# Fitting a minibinder to a STAS/SEC14 domain

A surface rich in leucine, valine and methionine but dotted with charges poses a chemical problem: a binder must cover the hydrocarbon without stranding polar groups away from water. The STAS/SEC14 domain-containing protein from Alphaproteobacteria presented such a site.

Target sequence: MPIHWNIDPAERLLTAEAEGEVTRSDADRFLDAMAGAVEAMGYRKLFDATRGHTSMSTADMLALGVRMRGFHALGPMGPLAVVVPPDKGELVSRVLGMLAAAERPMRVFGGVAPARRWIEAQAK

Starting 67-residue minibinder: DKYSEEVERFLAGKSPELLRFYRVVYSVVEEDLEEKGKDVSDESLKEEVNSVLFNLFPFIAVFFINQ

Structure prediction before any mutation:
Amino acid sequence: MPIHWNIDPAERLLTAEAEGEVTRSDADRFLDAMAGAVEAMGYRKLFDATRGHTSMSTADMLALGVRMRGFHALGPMGPLAVVVPPDKGELVSRVLGMLAAAERPMRVFGGVAPARRWIEAQAK
Amino acid sequence: DKYSEEVERFLAGKSPELLRFYRVVYSVVEEDLEEKGKDVSDESLKEEVNSVLFNLFPFIAVFFINQ
């Protein structure tokens, strides 16, 4: 299982990272675990997939997106920090800027240390 | 563009927010490849779009699409 996560109820913090090849089955197992831990959707969240990769088709990744859309019916989403490879930072920032994601604290970082500092400063 | 048409057909009727997200990603990737003088073939677009989707989509797009 290349996706590792930790749910910390005391800190109201969900952390997840990917290392190695992520298959459709691996991602579905991660989403199954998240569906069983619905309170964590309101937690502060840190995601780092920079050491992961995938050969999933576009259709597979979008099908995962359709599945994850159902989680929004479970309640409000907490703040989000995402670590991206440094060479993708500008591209990802352009995408997020065009989507005008305005009402929830979300930030992208080139390293896990600054991402952790920022997310730990967000309200539980 | 055969690649983009197939993806949009897959998304048709499933999620307007995901279709909008995909179109933004595709547009940004296409512009980036052109700006850098890189190949803009269907295969290169597919590869780079998938890379961006992997870094964002499983973790970001769903949590923010309906905000």

Nothing was measured: all structures and outcomes came from prediction. Each step tested substitutions on the parent sequence, the best design up to then, which changed only when a variant surpassed it.

## The helical face and its rim

What E35R+I60M did to predicted binding was strengthen it. In binder helix 2, Glu35 had paired with target Arg94; Arg35 paired with target Glu90 instead, though it sat near Arg94's like charge. In helix 3, Ile60 had only grazed target Leu96, whereas Met60 lay against target Gly65, where the absent side chain leaves room. Either substitution could have helped, and both were carried forward.

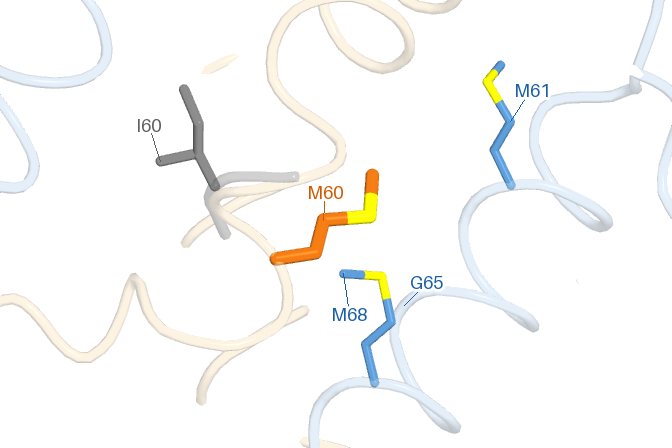
I60M near target Met61, Gly65 and Met68, with the old side chain gray, the new orange and target residues blue. In every panel, a dashed line is a polar contact in that particular model; the text follows the consensus of the predictions, so the two can differ.

With the parent sequence as the baseline, Y3R+S15F+R20E+N50K sharply lowered predicted affinity. Binder Tyr3 and Asn50 had both hydrogen-bonded to target Thr58, and neither Arg3 nor Lys50 did so. Phe15 reached target Val66, while Glu20 found no lasting partner. Losing the polar grip on Thr58 was a plausible cause.

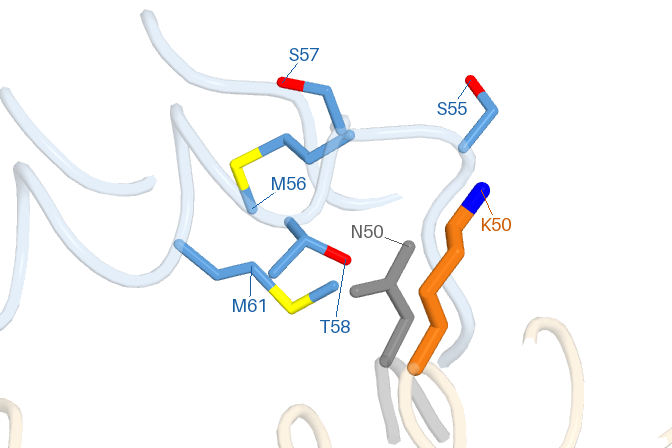
N50K beside target Met56, Thr58 and Met61.

Next came V62D+F64L, and modelled binding was diminished. Binder Val62 had rested on target Arg104; Asp62 added a salt bridge there and touched target His72 and Met77. In the binder's tail, Leu64 made a backbone hydrogen bond with target Ala100. These gains left the decline unexplained.

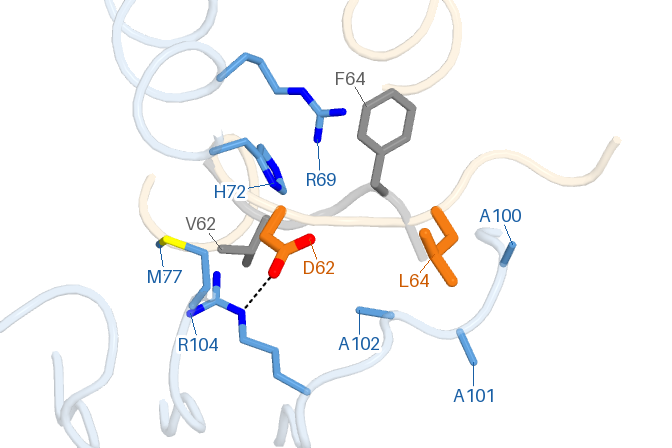
V62D+F64L among target His72, Met77, Ala100 and Arg104.

With E17S+D32E+S51T+F54L in place, the binder was predicted to underperform the parent sequence badly, and no reliable complex emerged. Binder Glu17, Asp32 and Ser51 had met target Arg69, Leu91 and Lys88, respectively. Phe54 had occupied a pocket formed by target Val22, Ala49, Gly52, His53 and Thr54. Leucine may have filled it poorly, but blame could not be assigned.

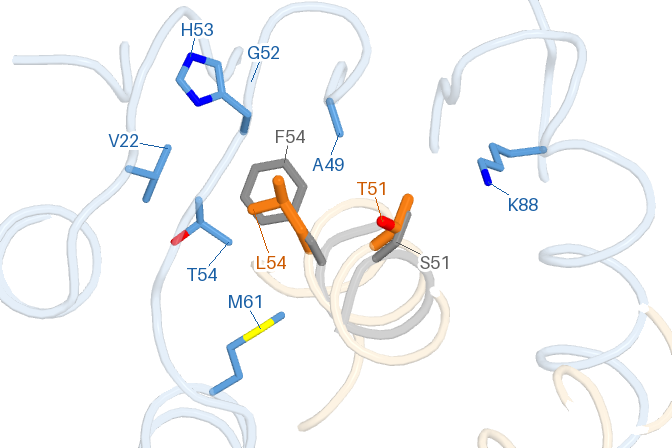
F54L+S51T with target Val22, His53, Thr54 and Lys88.

All told, the F10Y+V25G variant was predicted to bind far more weakly. Tyr10 in binder helix 1 kept phenylalanine's contacts with target Leu62 and Ala63, but Gly25 nearly lost valine's hold on target Val95. The binder shifted, breaking Tyr3's hydrogen bond to target Thr58. Glycine, which removes packing surface and loosens helices, was the likelier culprit.

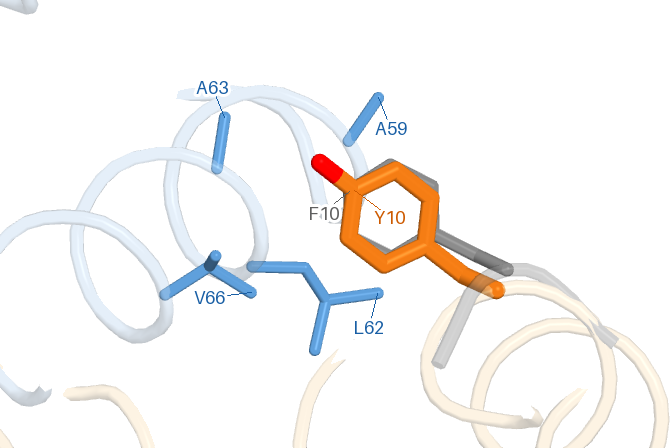
F10Y near target Ala59, Leu62 and Ala63.

## The loop-lined pocket and the strands

With F54I+I65L, predicted binding weakened greatly, leaving no trustworthy pose. Binder Ile65 had lain on target Leu99, Ala101 and Ala102. Both substitutions preserved hydrophobicity, suggesting that shape mattered, perhaps because branched isoleucine could not mimic Phe54's flat ring.

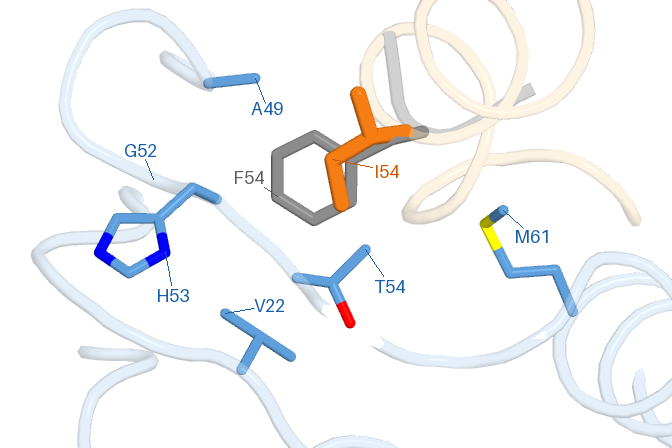
F54I amid target Val22, Ala49, Gly52 and His53.

What F54Y+F59W did to computed binding was leave it about as it was. Binder Tyr54 kept the pocket contacts and added a hydrogen bond to target Ala49's backbone. Binder Phe59 had touched target Leu80, Val82, Leu96, Met106 and Val108; bulkier Trp59 met only Phe47 and Leu80. Gain and loss may have cancelled, and neither substitution was kept.

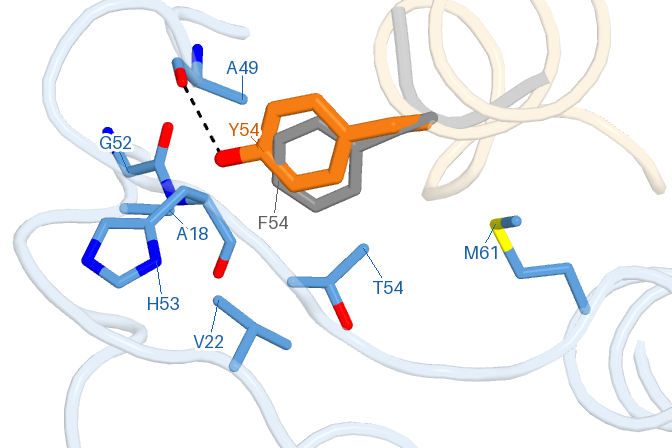
F54Y beside target Val22, Ala49 and Thr54.

Against the parent sequence, F10L+R20M+L53I+F54M lowered predicted affinity steeply, and the binder could not be placed with confidence. Its Phe10 and Leu53 had both covered target Leu62, whereas Arg20 had been marginal. Altering that cover along with the pocket's ring may have disturbed too much packing at once.

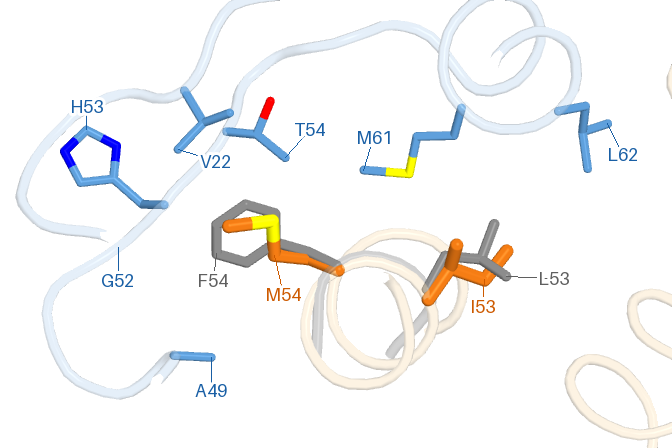
F54M+L53I near target Val22, Thr54, Met61 and Leu62.

When E17R+I65A was examined, modelled binding was essentially unaffected, and the parent sequence stayed. Binder Arg17 gave up glutamate's contact with target Arg69, and Ala65 traded isoleucine's contacts around target Leu99 for His72. Neither original side chain appeared indispensable.

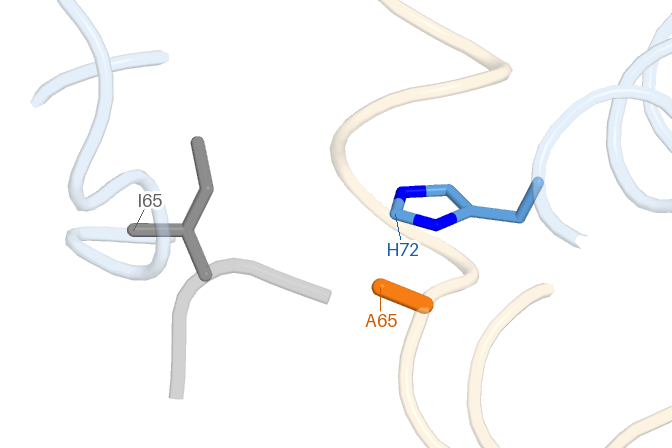
I65A with target His72.

Carrying E17K+P58I, the binder fell far below the parent sequence in predicted affinity. Binder Lys17 still touched target Arg69. Binder Pro58 had nestled against target Phe47, Leu80 and Val82, but Ile58 met target Ile3 instead, and neighbouring Phe59 left target Leu80. Since a positive residue at 17 had just been tolerated, suspicion fell on losing the proline's compact, rigid ring.

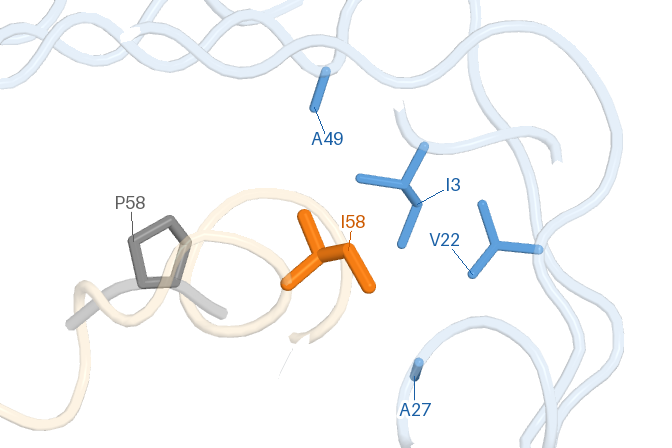
P58I near target Ile3, Val22 and Ala49.

Overall, the L56R+P58N variant was expected to bind much more weakly. Binder Leu56 had packed against target Val92, Val95 and Leu96; Arg56 merely brushed target His53 and Thr54, and Asn58 made no stable contact. The pose shifted, probably because these oily surfaces could not repay the cost of stripping water from polar side chains.

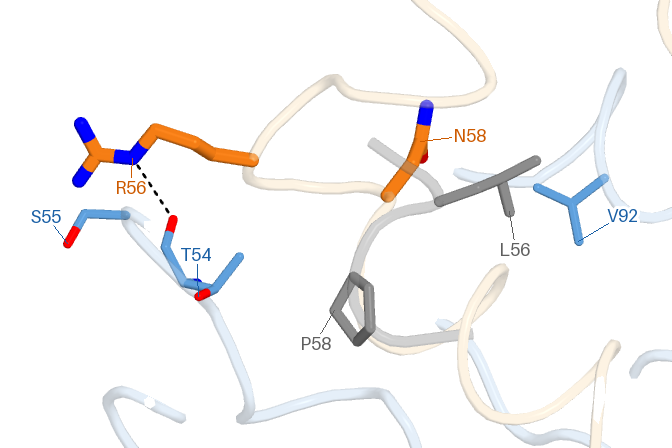
P58N+L56R with target Thr54, Ser55 and Val92.

## Around target Leu91, Val95 and Met68

With V52L+F64L, predicted binding improved, and both substitutions were kept. Binder Val52 had touched target Leu91, and the longer leucine also reached Val92. Leu64 settled on target Arg69, which phenylalanine had only skimmed. F64L had also appeared in a losing pair, so the extra hydrophobic reach at 52 was an attractive but unproven explanation.

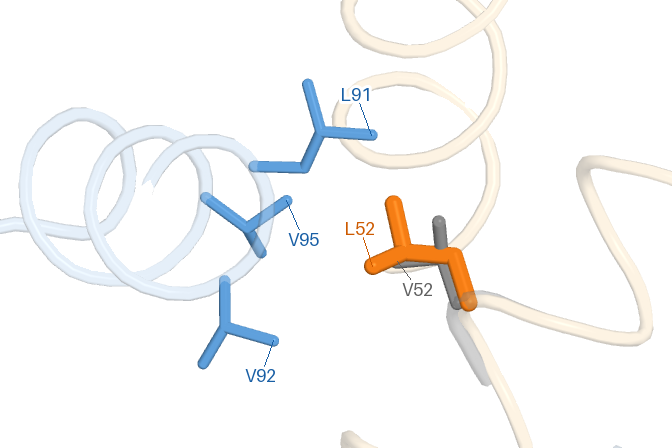
V52L against target Leu91, Val92 and Val95.

What E17D+D32L did to predicted binding was weaken it severely. Binder Glu17 now formed a salt bridge with target Arg69, which the shorter Asp17 lost. Leu32, though hydrophobic, failed to keep aspartate's contact with target Leu91, and the binder moved. These local losses did not fully explain so large a drop.

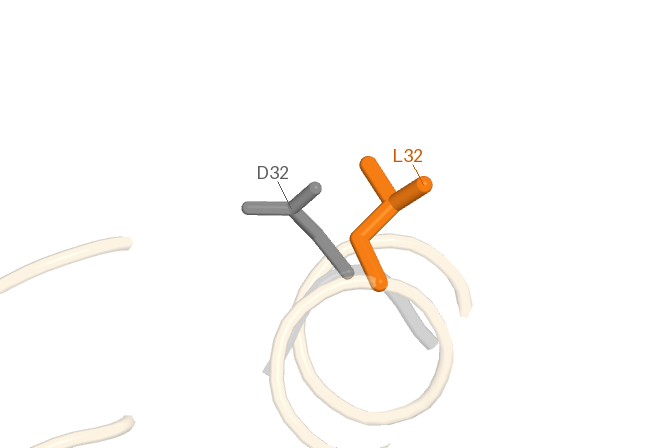
D32L, with no target residue close enough to be drawn.

Relative to the parent sequence, V28T+A61L lowered computed affinity. Binder Val28 had spanned target Leu91, Arg94 and Val95; polar Thr28 lost Leu91. Binder Leu61 added target Phe71 to alanine's contact with Met68, but neighbouring Met60 left target Gly65. Either added polarity or crowding could have been responsible.

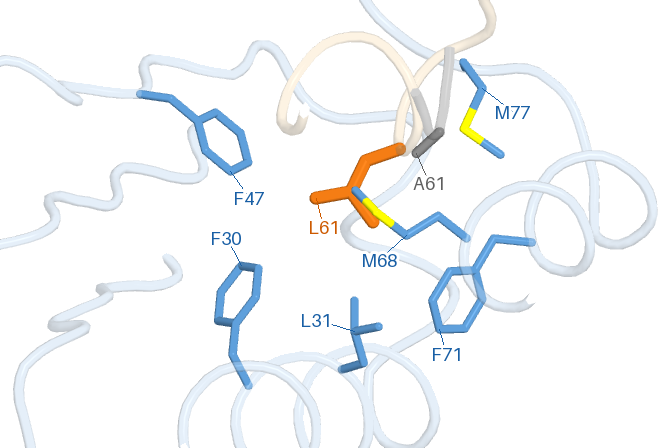
A61L near target Met68, Phe71 and Met77.

The next step examined F54M+N66Y, which diminished predicted binding. Binder Met54 retained target Val22, Gly52 and Thr54 but lost Ala49 and His53, again suggesting that a ring fitted best. Tyr66 reached target Ala101 and Ala102, whereas asparagine had hardly touched His72, but the pair still fell short.

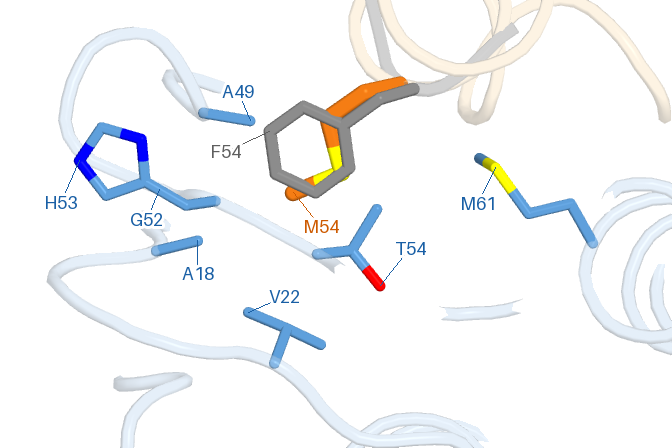
F54M amid target Val22, Gly52 and Thr54.

With V24T+K46L in place, the binder underperformed the parent sequence in the model. Binder Thr24 kept valine's contacts with target Val95, Met98 and Leu99, while Leu46, like lysine, scarcely met target Thr58. A hydroxyl against a nonpolar patch may have been costly, and binder Tyr3 also lost its hold on Thr58.

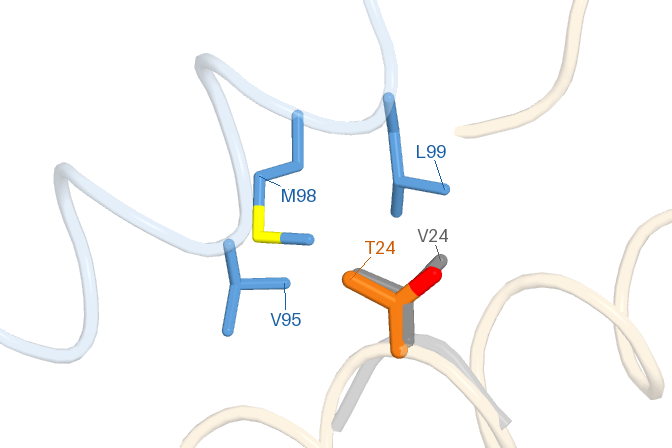
V24T against target Val95, Met98 and Leu99.

## The arginine rim and the strand surface

All told, the E31D+F57M+V62D+N66H variant was predicted to bind more strongly and became the parent sequence. Binder Asp31 formed a salt bridge with target Arg94, which glutamate had barely approached, and Asp62 formed one with target Arg104. Binder Met57 kept target Leu64 while exchanging Met68 for Met61; His66 remained peripheral. Charge pairing may have helped, although V62D's earlier appearance in a losing pair showed that it guaranteed nothing.

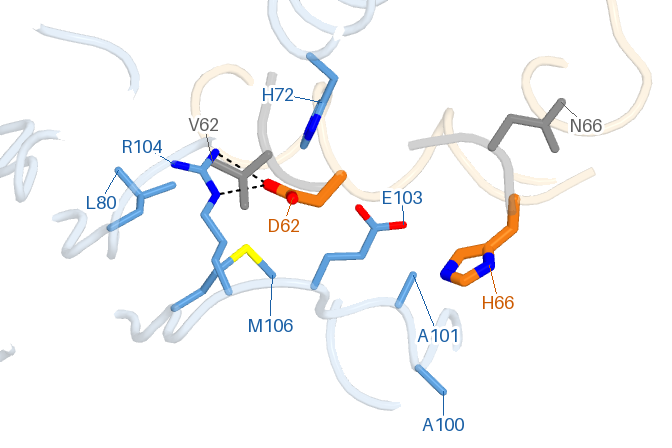
V62D+N66H near target Ala101, Arg104 and Met106.

With R20L+A61P, modelled binding improved, and both were carried forward. Binder Leu20 packed on target Leu99, which arginine had only grazed. Pro61 kept alanine's contact with target Met68, added Met77 and made a backbone hydrogen bond to Arg69. Leucine suited its nonpolar neighbour, and proline may have steadied the end of helix 3, but their contributions were not separated.

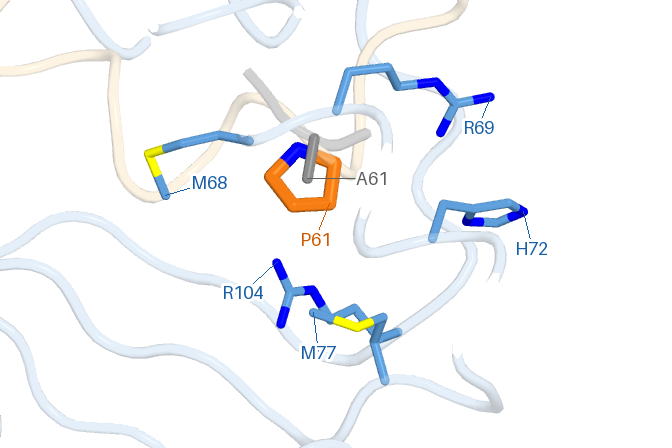
A61P among target Met68, Arg69 and Met77.

What K14E+F59V did to predicted binding was weaken it. Neither lysine nor glutamate at binder position 14 held a target contact. Binder Val59 kept target Leu96 and Met106 but lost phenylalanine's reach to Leu80, Val82, Val92 and Val108, so an underfilled pocket was the likely cause.

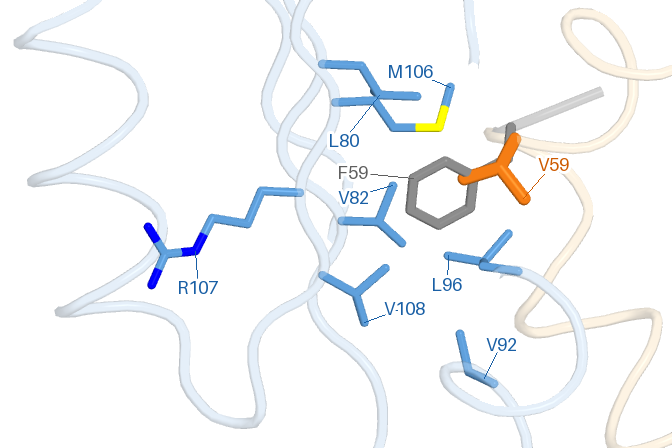
F59V facing target Leu80, Val82, Leu96 and Met106.

## What the site asked of a binder

The best design combined E35R+I60M, V52L+F64L, E31D+F57M+V62D+N66H and R20L+A61P. It had a confidently modelled interface and was predicted to bind far better than the start.

Final sequence: DKYSEEVERFLAGKSPELLLFYRVVYSVVEDDLERKGKDVSDESLKEEVNSLLFNLMPFMPDFLIHQ

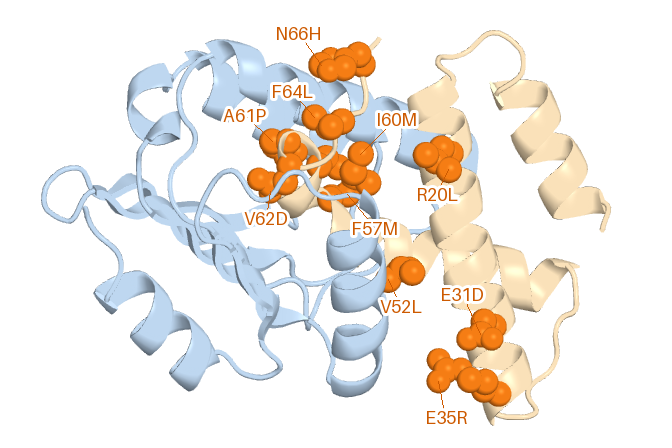
The final complex, with the target pale blue, the binder pale orange and side chains differing from the start as orange spheres.

The predictions favored an interface centred on binder helix 3: an aromatic ring at 54 beside target Val22 and His53, proline at 58 and phenylalanine at 59 against the target's strands, and leucines at 52 and 56 on target Val92. Methionines at 57 and 60 and proline at 61 covered the region around target Met68. In helix 2, nonpolar residues at 20, 24, 25 and 28 suited the target stretch from Leu91 to Leu99.

At the edges, the favored design kept binder Tyr3 and Asn50 hydrogen-bonded to target Thr58, and paired binder Asp31, Arg35 and Asp62 with target Arg94, Glu90 and Arg104. Because substitutions were always tested together, these preferences remained inferences. The predictions argued against removing the ring at 54, replacing Pro58, shrinking Phe59, putting glycine at 25, and placing polar side chains on the hydrophobic face.